The target is a Sel1 repeat family protein from Vibrio.

Target sequence: MFSEVLNTTAYELHDNLERLEKEDSCEANYIKGMFYFRGIVFEPDLDLAIKHLTNAGECGNIYAVRQLVSHYFSTLPNSRNALLKWYKTGEALNDPITIGNYAYFLYGEGNYDRAQVISLLKRRLSYTKASLVLPHYTLSRVYEKTDKCKGLYHLQLALENGGVEYVNEYIVRSKGVECTAHTVE

Starting minibinder sequence: MTWTEKLIKEAKELIEYLKKKIKEGDYDMDEVFKYISELDLPQDEDFIFKASILLFLNKENPEKFVKKLLELAEEELEKLKKKKEEEDKNN

Co-folded model of the target and the binder:
Amino acid sequence: MFSEVLNTTAYELHDNLERLEKEDSCEANYIKGMFYFRGIVFEPDLDLAIKHLTNAGECGNIYAVRQLVSHYFSTLPNSRNALLKWYKTGEALNDPITIGNYAYFLYGEGNYDRAQVISLLKRRLSYTKASLVLPHYTLSRVYEKTDKCKGLYHLQLALENGGVEYVNEYIVRSKGVECTAHTVE
Amino acid sequence: MTWTEKLIKEAKELIEYLKKKIKEGDYDMDEVFKYISELDLPQDEDFIFKASILLFLNKENPEKFVKKLLELAEEELEKLKKKKEEEDKNN
């Protein structure tokens, strides 16, 4: 069941559908976009979903931006230009989740602007309210061949933040390497 | 502390915050929505989507919005507790 709270308000939503459909606010566009995207209340319609989510994202609704990023990521490679637009929009809105995902995408493509990816990851790391595992791990990989100790420092921080799947990688990469705590970031 | 455990803690804090607002009769919807937008719970896209629906439906009734949001937060806490139980079985 989607939500008991929303099920008990379904009649209220039905009574307010005309108002929702007429309203062109950032919030109303986000709701309409999600309704069309998931086929909740409305028959599913991807084109209308994208239209409404785009309107919401352009007026600064970061949750619409995140949804568009998720959608366009799932339709790669054809959607790459749209995906980059929304990564940059989320970056301009200072949404740390989108900033992190942008960095991971650029890293994953390879042949990336190293300074750009490091800058995005450091901005993501300043947002401690979300998991720091992946941004630390990604940064550890970016530094791996150019600054082994900085890479190991971030790998250790990924482990300390709960990234237990990286324990064996840390053991292998740290073998025979001597680092002082004062020489890392 | 696992990510799910962190979200459980935040859901409990949100519930206490909303109960305090209800006790005080302080129903500033913009303040409340700003509060939830600054939590990690909004990374659960279903929660903020549901909260956005409640805000839209209760634009003219701040007290009802806050009380319904409390119900939603309690529902989310139970969902997170079940997720934590499932994670513990897999570890």

All structures here, and all judgments of whether binding rises, falls or holds, are computed rather than measured.

The first trial is D40P+F49R. The binder's loop residue D40 rests on target A130, and F49, in helix 3, lies against target F2, Y30, M34 and F35. For this pair, the model expects binding to fall sharply. P40 touches target K129, while R49 keeps only M34 and comes close to target R38. A positive charge in a hydrophobic patch, beside another positive charge, is a likely cost. The starting design remains the baseline, the best design so far.

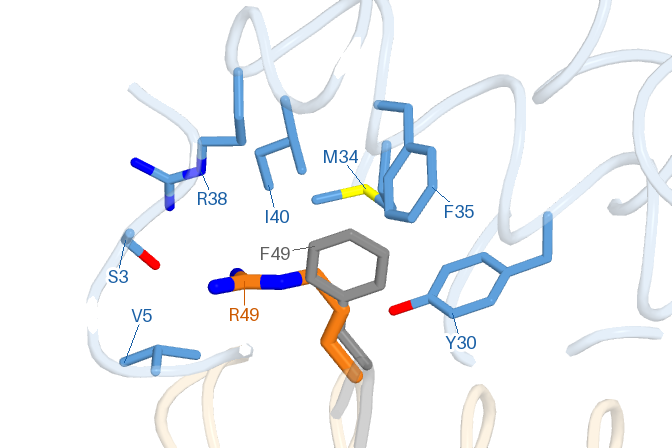
F49R near target Y30, M34, F35 and R38, with the old side chain gray, the new one orange and target residues blue. These views use one predicted model apiece and draw its polar contacts as dashes; the text goes by what most predictions agree on, which may be fewer bonds.

D40E+F49L changes the same residues, which face target A130 and the patch around M34. Were the binder to take on both swaps, the predicted result would be improved binding. E40 stays on A130, and L49 settles against target I31 and M34. Leucine may fit this patch more easily than a ring does, though the longer acid could also contribute. Both swaps enter the baseline.

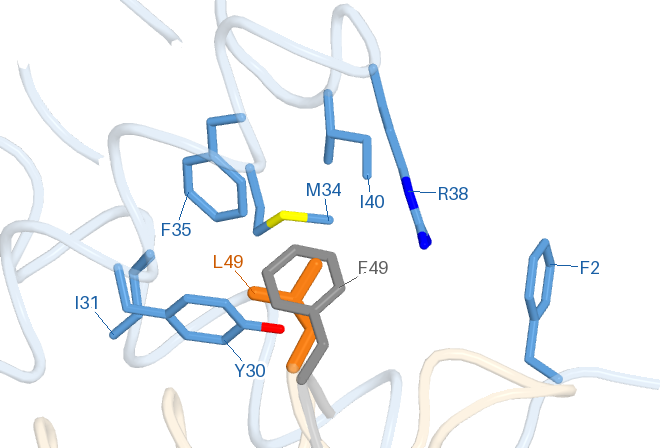
F49L among target Y30, I31, M34 and F35.

P42S replaces a binder loop proline that only grazes target Y63. Taken alone, this variant is predicted to bind far more tightly than the baseline. S42 lies against Y63 and hydrogen-bonds to target R66 through both backbone and side chain. Nearby, binder F33 meets Y63, Y35 meets target K129, and E38 forms a backbone hydrogen bond with target A130. Serine supplies a hydroxyl and probably frees the loop to seat this whole stretch. The swap is carried forward.

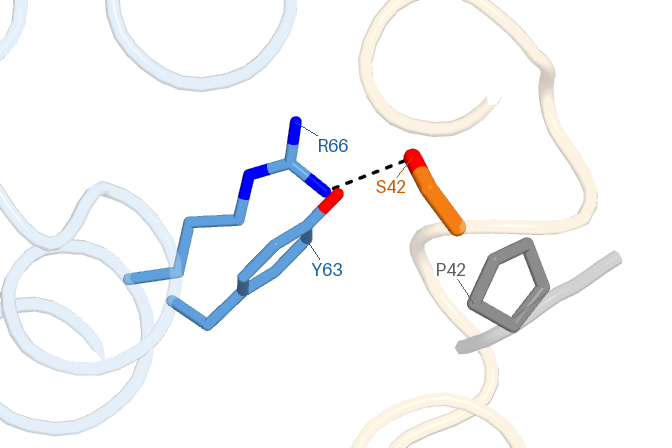
P42S beside target Y63 and R66.

S37W alters a serine in binder helix 2 whose backbone hydrogen-bonds to target R66. With it, the modelled binder holds the target less firmly. W37 reaches target I62, but the R66 bond disappears, as do neighboring contacts with target K129 and A130. The bulky ring seems to displace the segment, and the baseline keeps serine.

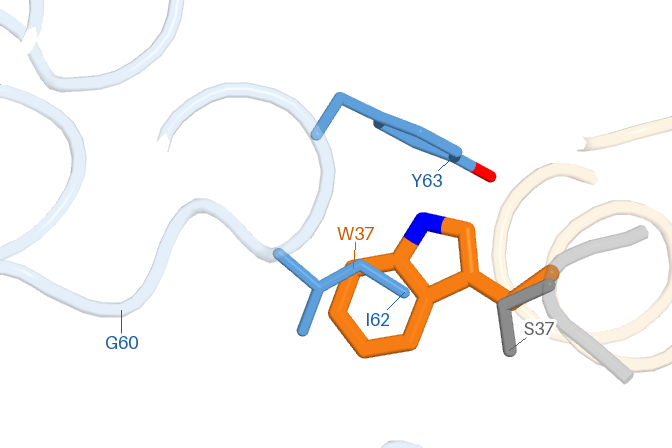
S37W near target G60, I62 and Y63.

In E40Q+F56H, binder E40 touches target A130 and hydrogen-bonds to the backbone of S131. F56, in helix 3, lies among target R19, L20, E23, A28 and I31, its backbone bonded to R19. Adding these swaps is expected to weaken binding. Q40 moves to target K129, and H56 retains only L20 and I31. The smaller, more polar ring probably covers the site less well, although either swap could be responsible. Neither is kept.

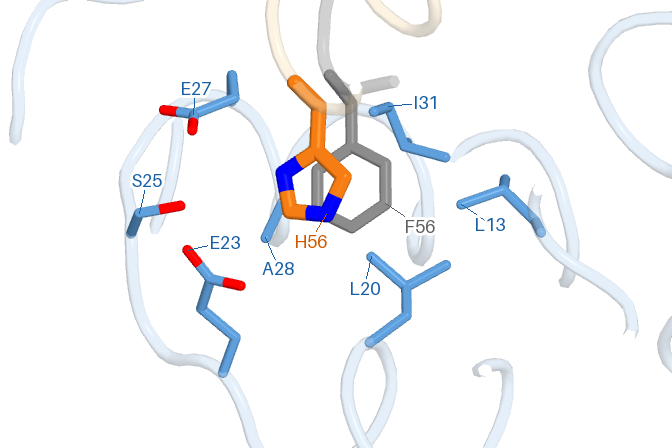
F56H among target L20, E23, A28 and I31.

I48K+K59L changes binder I48, which leans from helix 3 onto target Y30 and Y63, and loop residue K59, which forms a salt bridge with target E23. The model reports greatly impaired binding. K48 pairs with target E27 but leaves Y30, L59 loses the E23 bridge, and the binder shifts on the target. The new charge pair apparently cannot repay those losses, so the baseline stands.

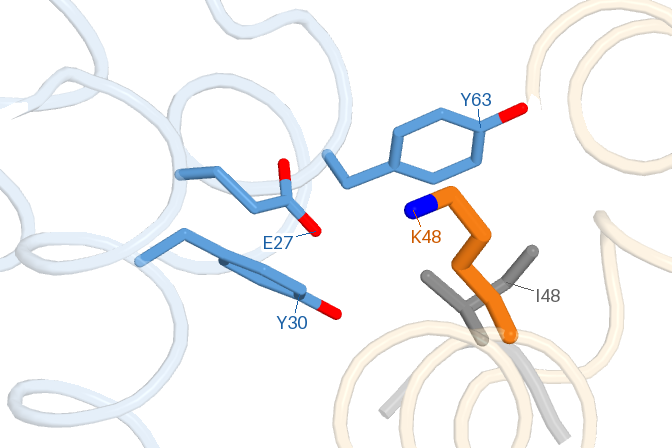
I48K beside target E27, Y30 and Y63.

I48M+L49F alters neighbors in binder helix 3, with I48 on target Y30 and Y63 and L49 on target I31, M34 and F35. Here the model expects binding to fall steeply. F49 keeps leucine's partners, but M48 loses Y30, and helix 2 gives up contacts with target R66, Y127 and K129. Longer or bulkier side chains may change how the helix sits even when they remain hydrophobic. The pair is set aside.

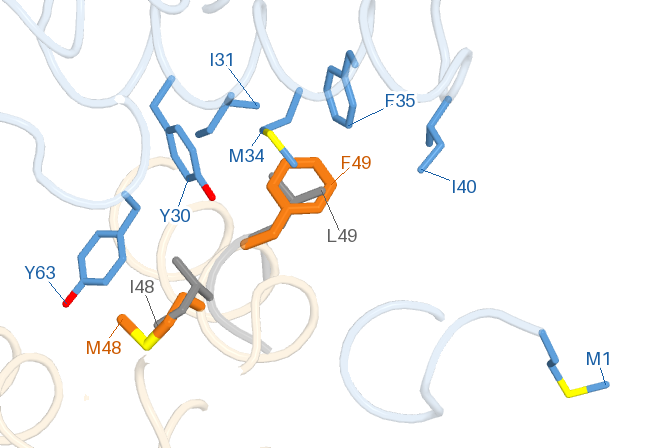
I48M+L49F against target Y30, I31, M34, F35 and Y63.

F56E replaces only the binder ring that covers target L20 and its neighbors. Were the binder to adopt it, the computed result would be weaker binding. E56 hydrogen-bonds to target S25 but leaves L20 and sits near the target acids E23 and E27. Lost hydrophobic cover and charge repulsion are the likely causes. F56 stays.

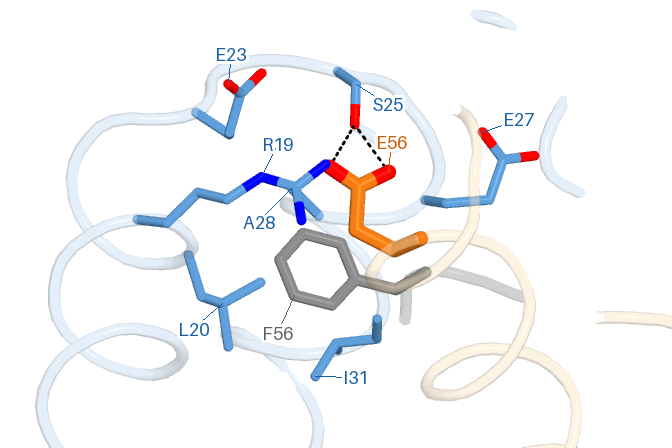
F56E near target L20, E23, S25 and E27.

L49Y+F56Y puts tyrosines in binder helix 3, where L49 meets the target's M34 patch and F56 its L20 patch. This variant is predicted to bind much less tightly than the baseline. Y49 trades target I31 and F35 for Y30 and I40. Y56 gains a hydrogen bond to target E23 but loses R19 and A28. The added bulk and hydroxyls may unseat the helix, and neither swap is retained.

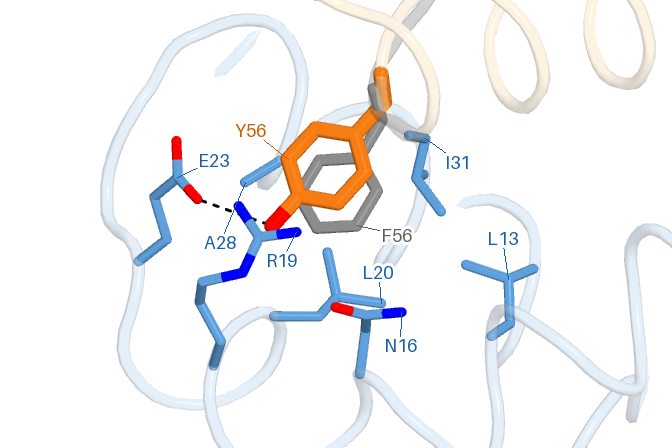
F56Y among target R19, L20, E23 and I31.

K6Q+E75I involves binder helices 1 and 4. K6 hydrogen-bonds to the backbone of target K129, while E75 bonds to target S3 and the backbone of E4 and touches V5. Adding both swaps should leave predicted binding about the same. Q6 only brushes K129, and I75 finds no lasting partner. The lost bonds may be worth little because water can replace them. The baseline is unchanged.

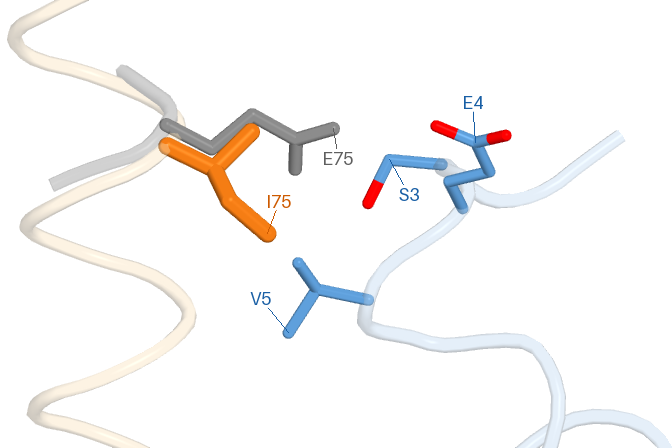
E75I near target S3, E4 and V5.

E75W puts a large ring in place of the same binder glutamate, beside target S3, E4 and V5. The model reports essentially unaltered binding. W75 rests on target F2 instead of making the old hydrogen bonds, which again suggests a tolerant position. The baseline keeps E75.

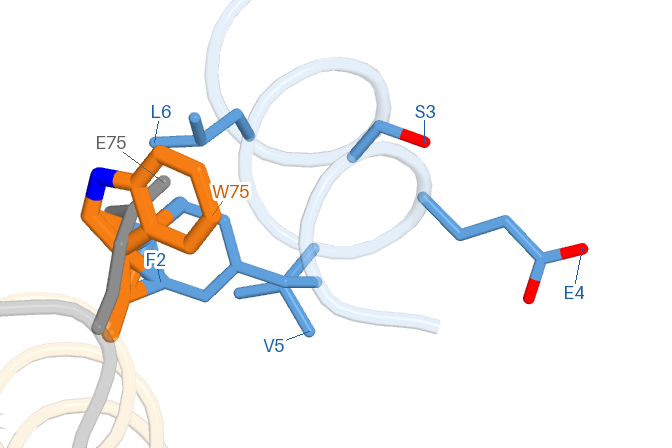
E75W beside target F2, S3, E4 and V5.

S37M returns to the helix 2 serine whose backbone bonds to target R66. For this swap, the model expects binding to drop. Like tryptophan, methionine reaches target I62 and forfeits the R66 bond, while binder Y35 and L39 leave target K129. A flexible chain and a rigid ring both fare poorly, so size is the likely problem. Serine remains.

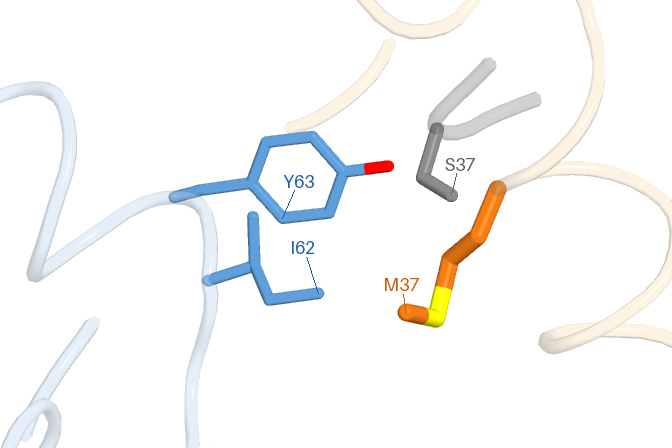
S37M beside target I62 and Y63.

E40F+L57R changes the binder's loop acid at target A130 and S131, together with a helix 3 leucine lying along target T9, E12, L13 and N16. Were the binder to take on both, the predicted result would be reduced binding. F40 merely skims target K129. R57 touches E12 and bonds to its backbone but loses leucine's other partners. Each swap plausibly gives up a useful fit, and both are dropped.

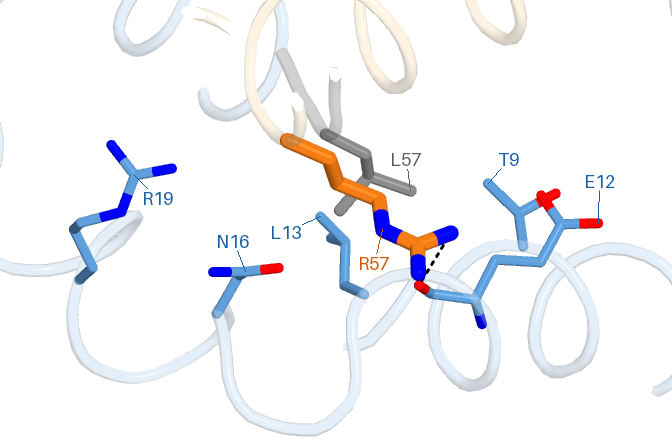
L57R among target T9, E12, L13 and N16.

In S52D+K59R, binder S52 sits in helix 3 against target Y30 and I31, and K59 pairs with target E23. The modelled variant may well bind less tightly than the baseline. D52 loses I31. R59 bridges to target E23 and E27, though it lies near the positive R19. Placing an acid against a largely nonpolar surface may outweigh the added bridge. The baseline stands.

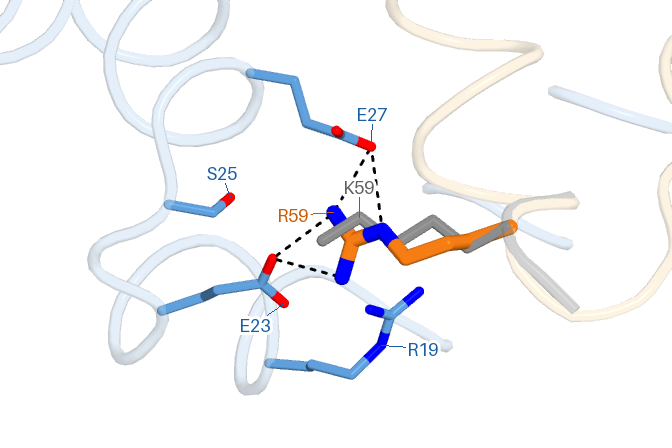
K59R near target R19, E23 and E27.

D46E+I48L makes conservative swaps in binder helix 3. D46 touches target M1 and forms a salt bridge with R38, while I48 lies on target Y30 and Y63. Adding the pair is expected to make binding far weaker. The model cannot place this variant reliably, so no contacts can explain the result. Neither swap is kept.

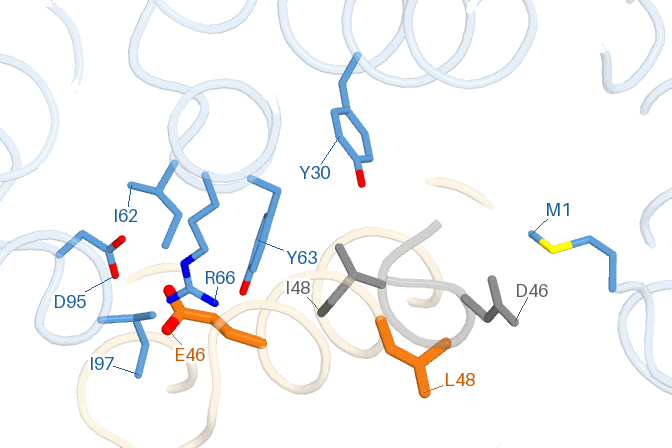
D46E+I48L laid onto the earlier design's pose, near target M1, Y30 and Y63.

E10D+E40D shortens two binder acids. E10, in helix 1, is only just within reach of target K129 and A130, and E40 touches A130 and bonds to the backbone of S131. The model reports improved binding. D40 keeps the same interactions, and D10 stays at the fringe of K129, so the contacts do not explain the gain. Both swaps enter the baseline, returning position 40 to its starting residue.

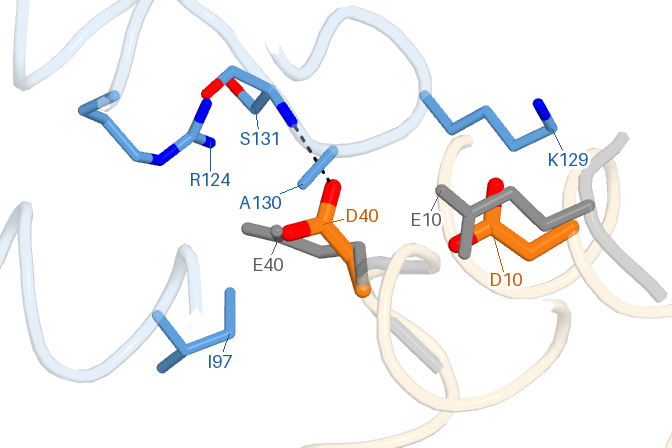
E10D+E40D near target K129, A130 and S131.

L55M+F56I alters binder helix 3, where L55 touches target E27 and F56 now contacts target R19, L20, E23 and I31. For this pair, the model expects binding to hold roughly steady. M55 stays on E27, while I56 rests on target A28 and I31. A branched hydrophobic residue can apparently stand in for the ring, at least alongside M55. The baseline is unchanged.

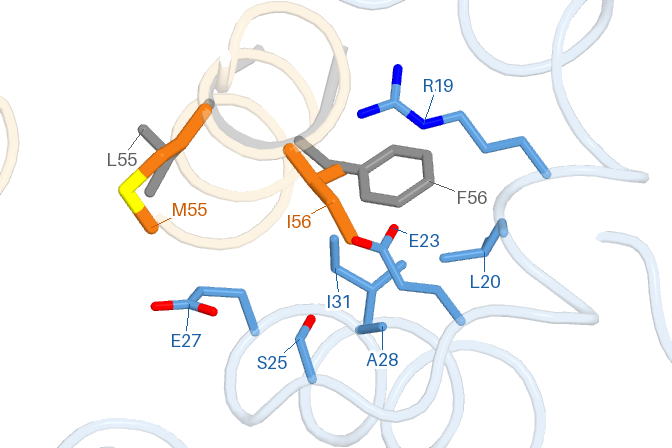
L55M+F56I among target L20, E27, A28 and I31.

D40W+S42Q changes the binder loop, where D40 engages target A130 and S131, and S42 engages target Y63 and R66. Were the binder to adopt both, the predicted result would be a large loss of binding. W40 spreads over target K129, A130 and S131 without the hydrogen bond. Q42 bonds to target R66 and Y127 but loses Y63 and the backbone bond to R66. Binder K6, F33 and Y35 also lose contacts, suggesting that the larger side chains push this region out of place. The pair is set aside.

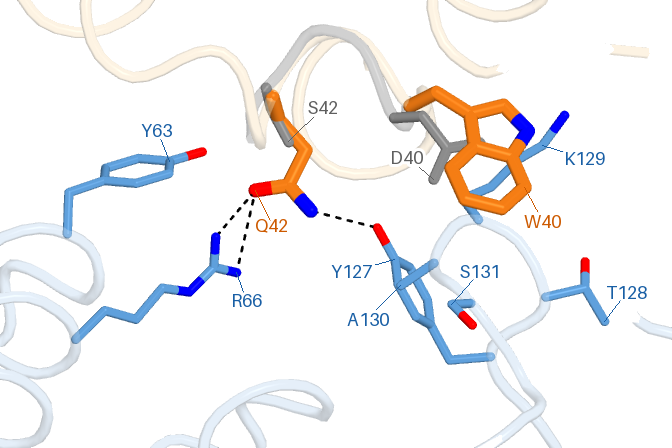
D40W+S42Q with the old binder laid onto the new pose, near target Y63, R66, Y127, K129, A130 and S131.

The best design overall is the start with E10D+P42S+F49L, and it is predicted to bind far better than the starting minibinder.

Final sequence: MTWTEKLIKDAKELIEYLKKKIKEGDYDMDEVFKYISELDLSQDEDFILKASILLFLNKENPEKFVKKLLELAEEELEKLKKKKEEEDKNN

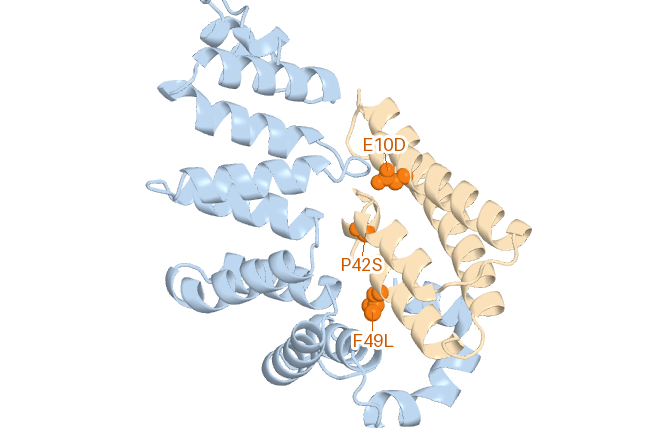
The final complex, with the target pale blue, the binder pale orange and the side chains that differ from the start as orange spheres.

The predictions favor a binder whose helix 3 presents a closely fitted, mostly nonpolar face. That means isoleucine at 48 against target Y30 and Y63, leucine at 49 against target I31, M34 and F35, a small neutral residue at 52, and leucine at 57 along target L13. Position 56 suits a hydrophobic side chain, phenylalanine or perhaps isoleucine, and K59 supplies a charge partner for target E23. In helix 2 and the following loop, the predictions favor serines at 37 and 42, whose backbones bond to target R66, and an acid at 40 beside target A130 and S131. Binder positions 6 and 75 appear tolerant.

The changes to avoid are bulk at 37, proline at 42 and an acid at 56, each supported by a single swap. Paired swaps argue less directly against charge at 48, 49, 52 or 57, rings at 40 or 49, and even modest reshaping of I48. In these models, a new contact seldom helps when it costs the fit of the surrounding residues.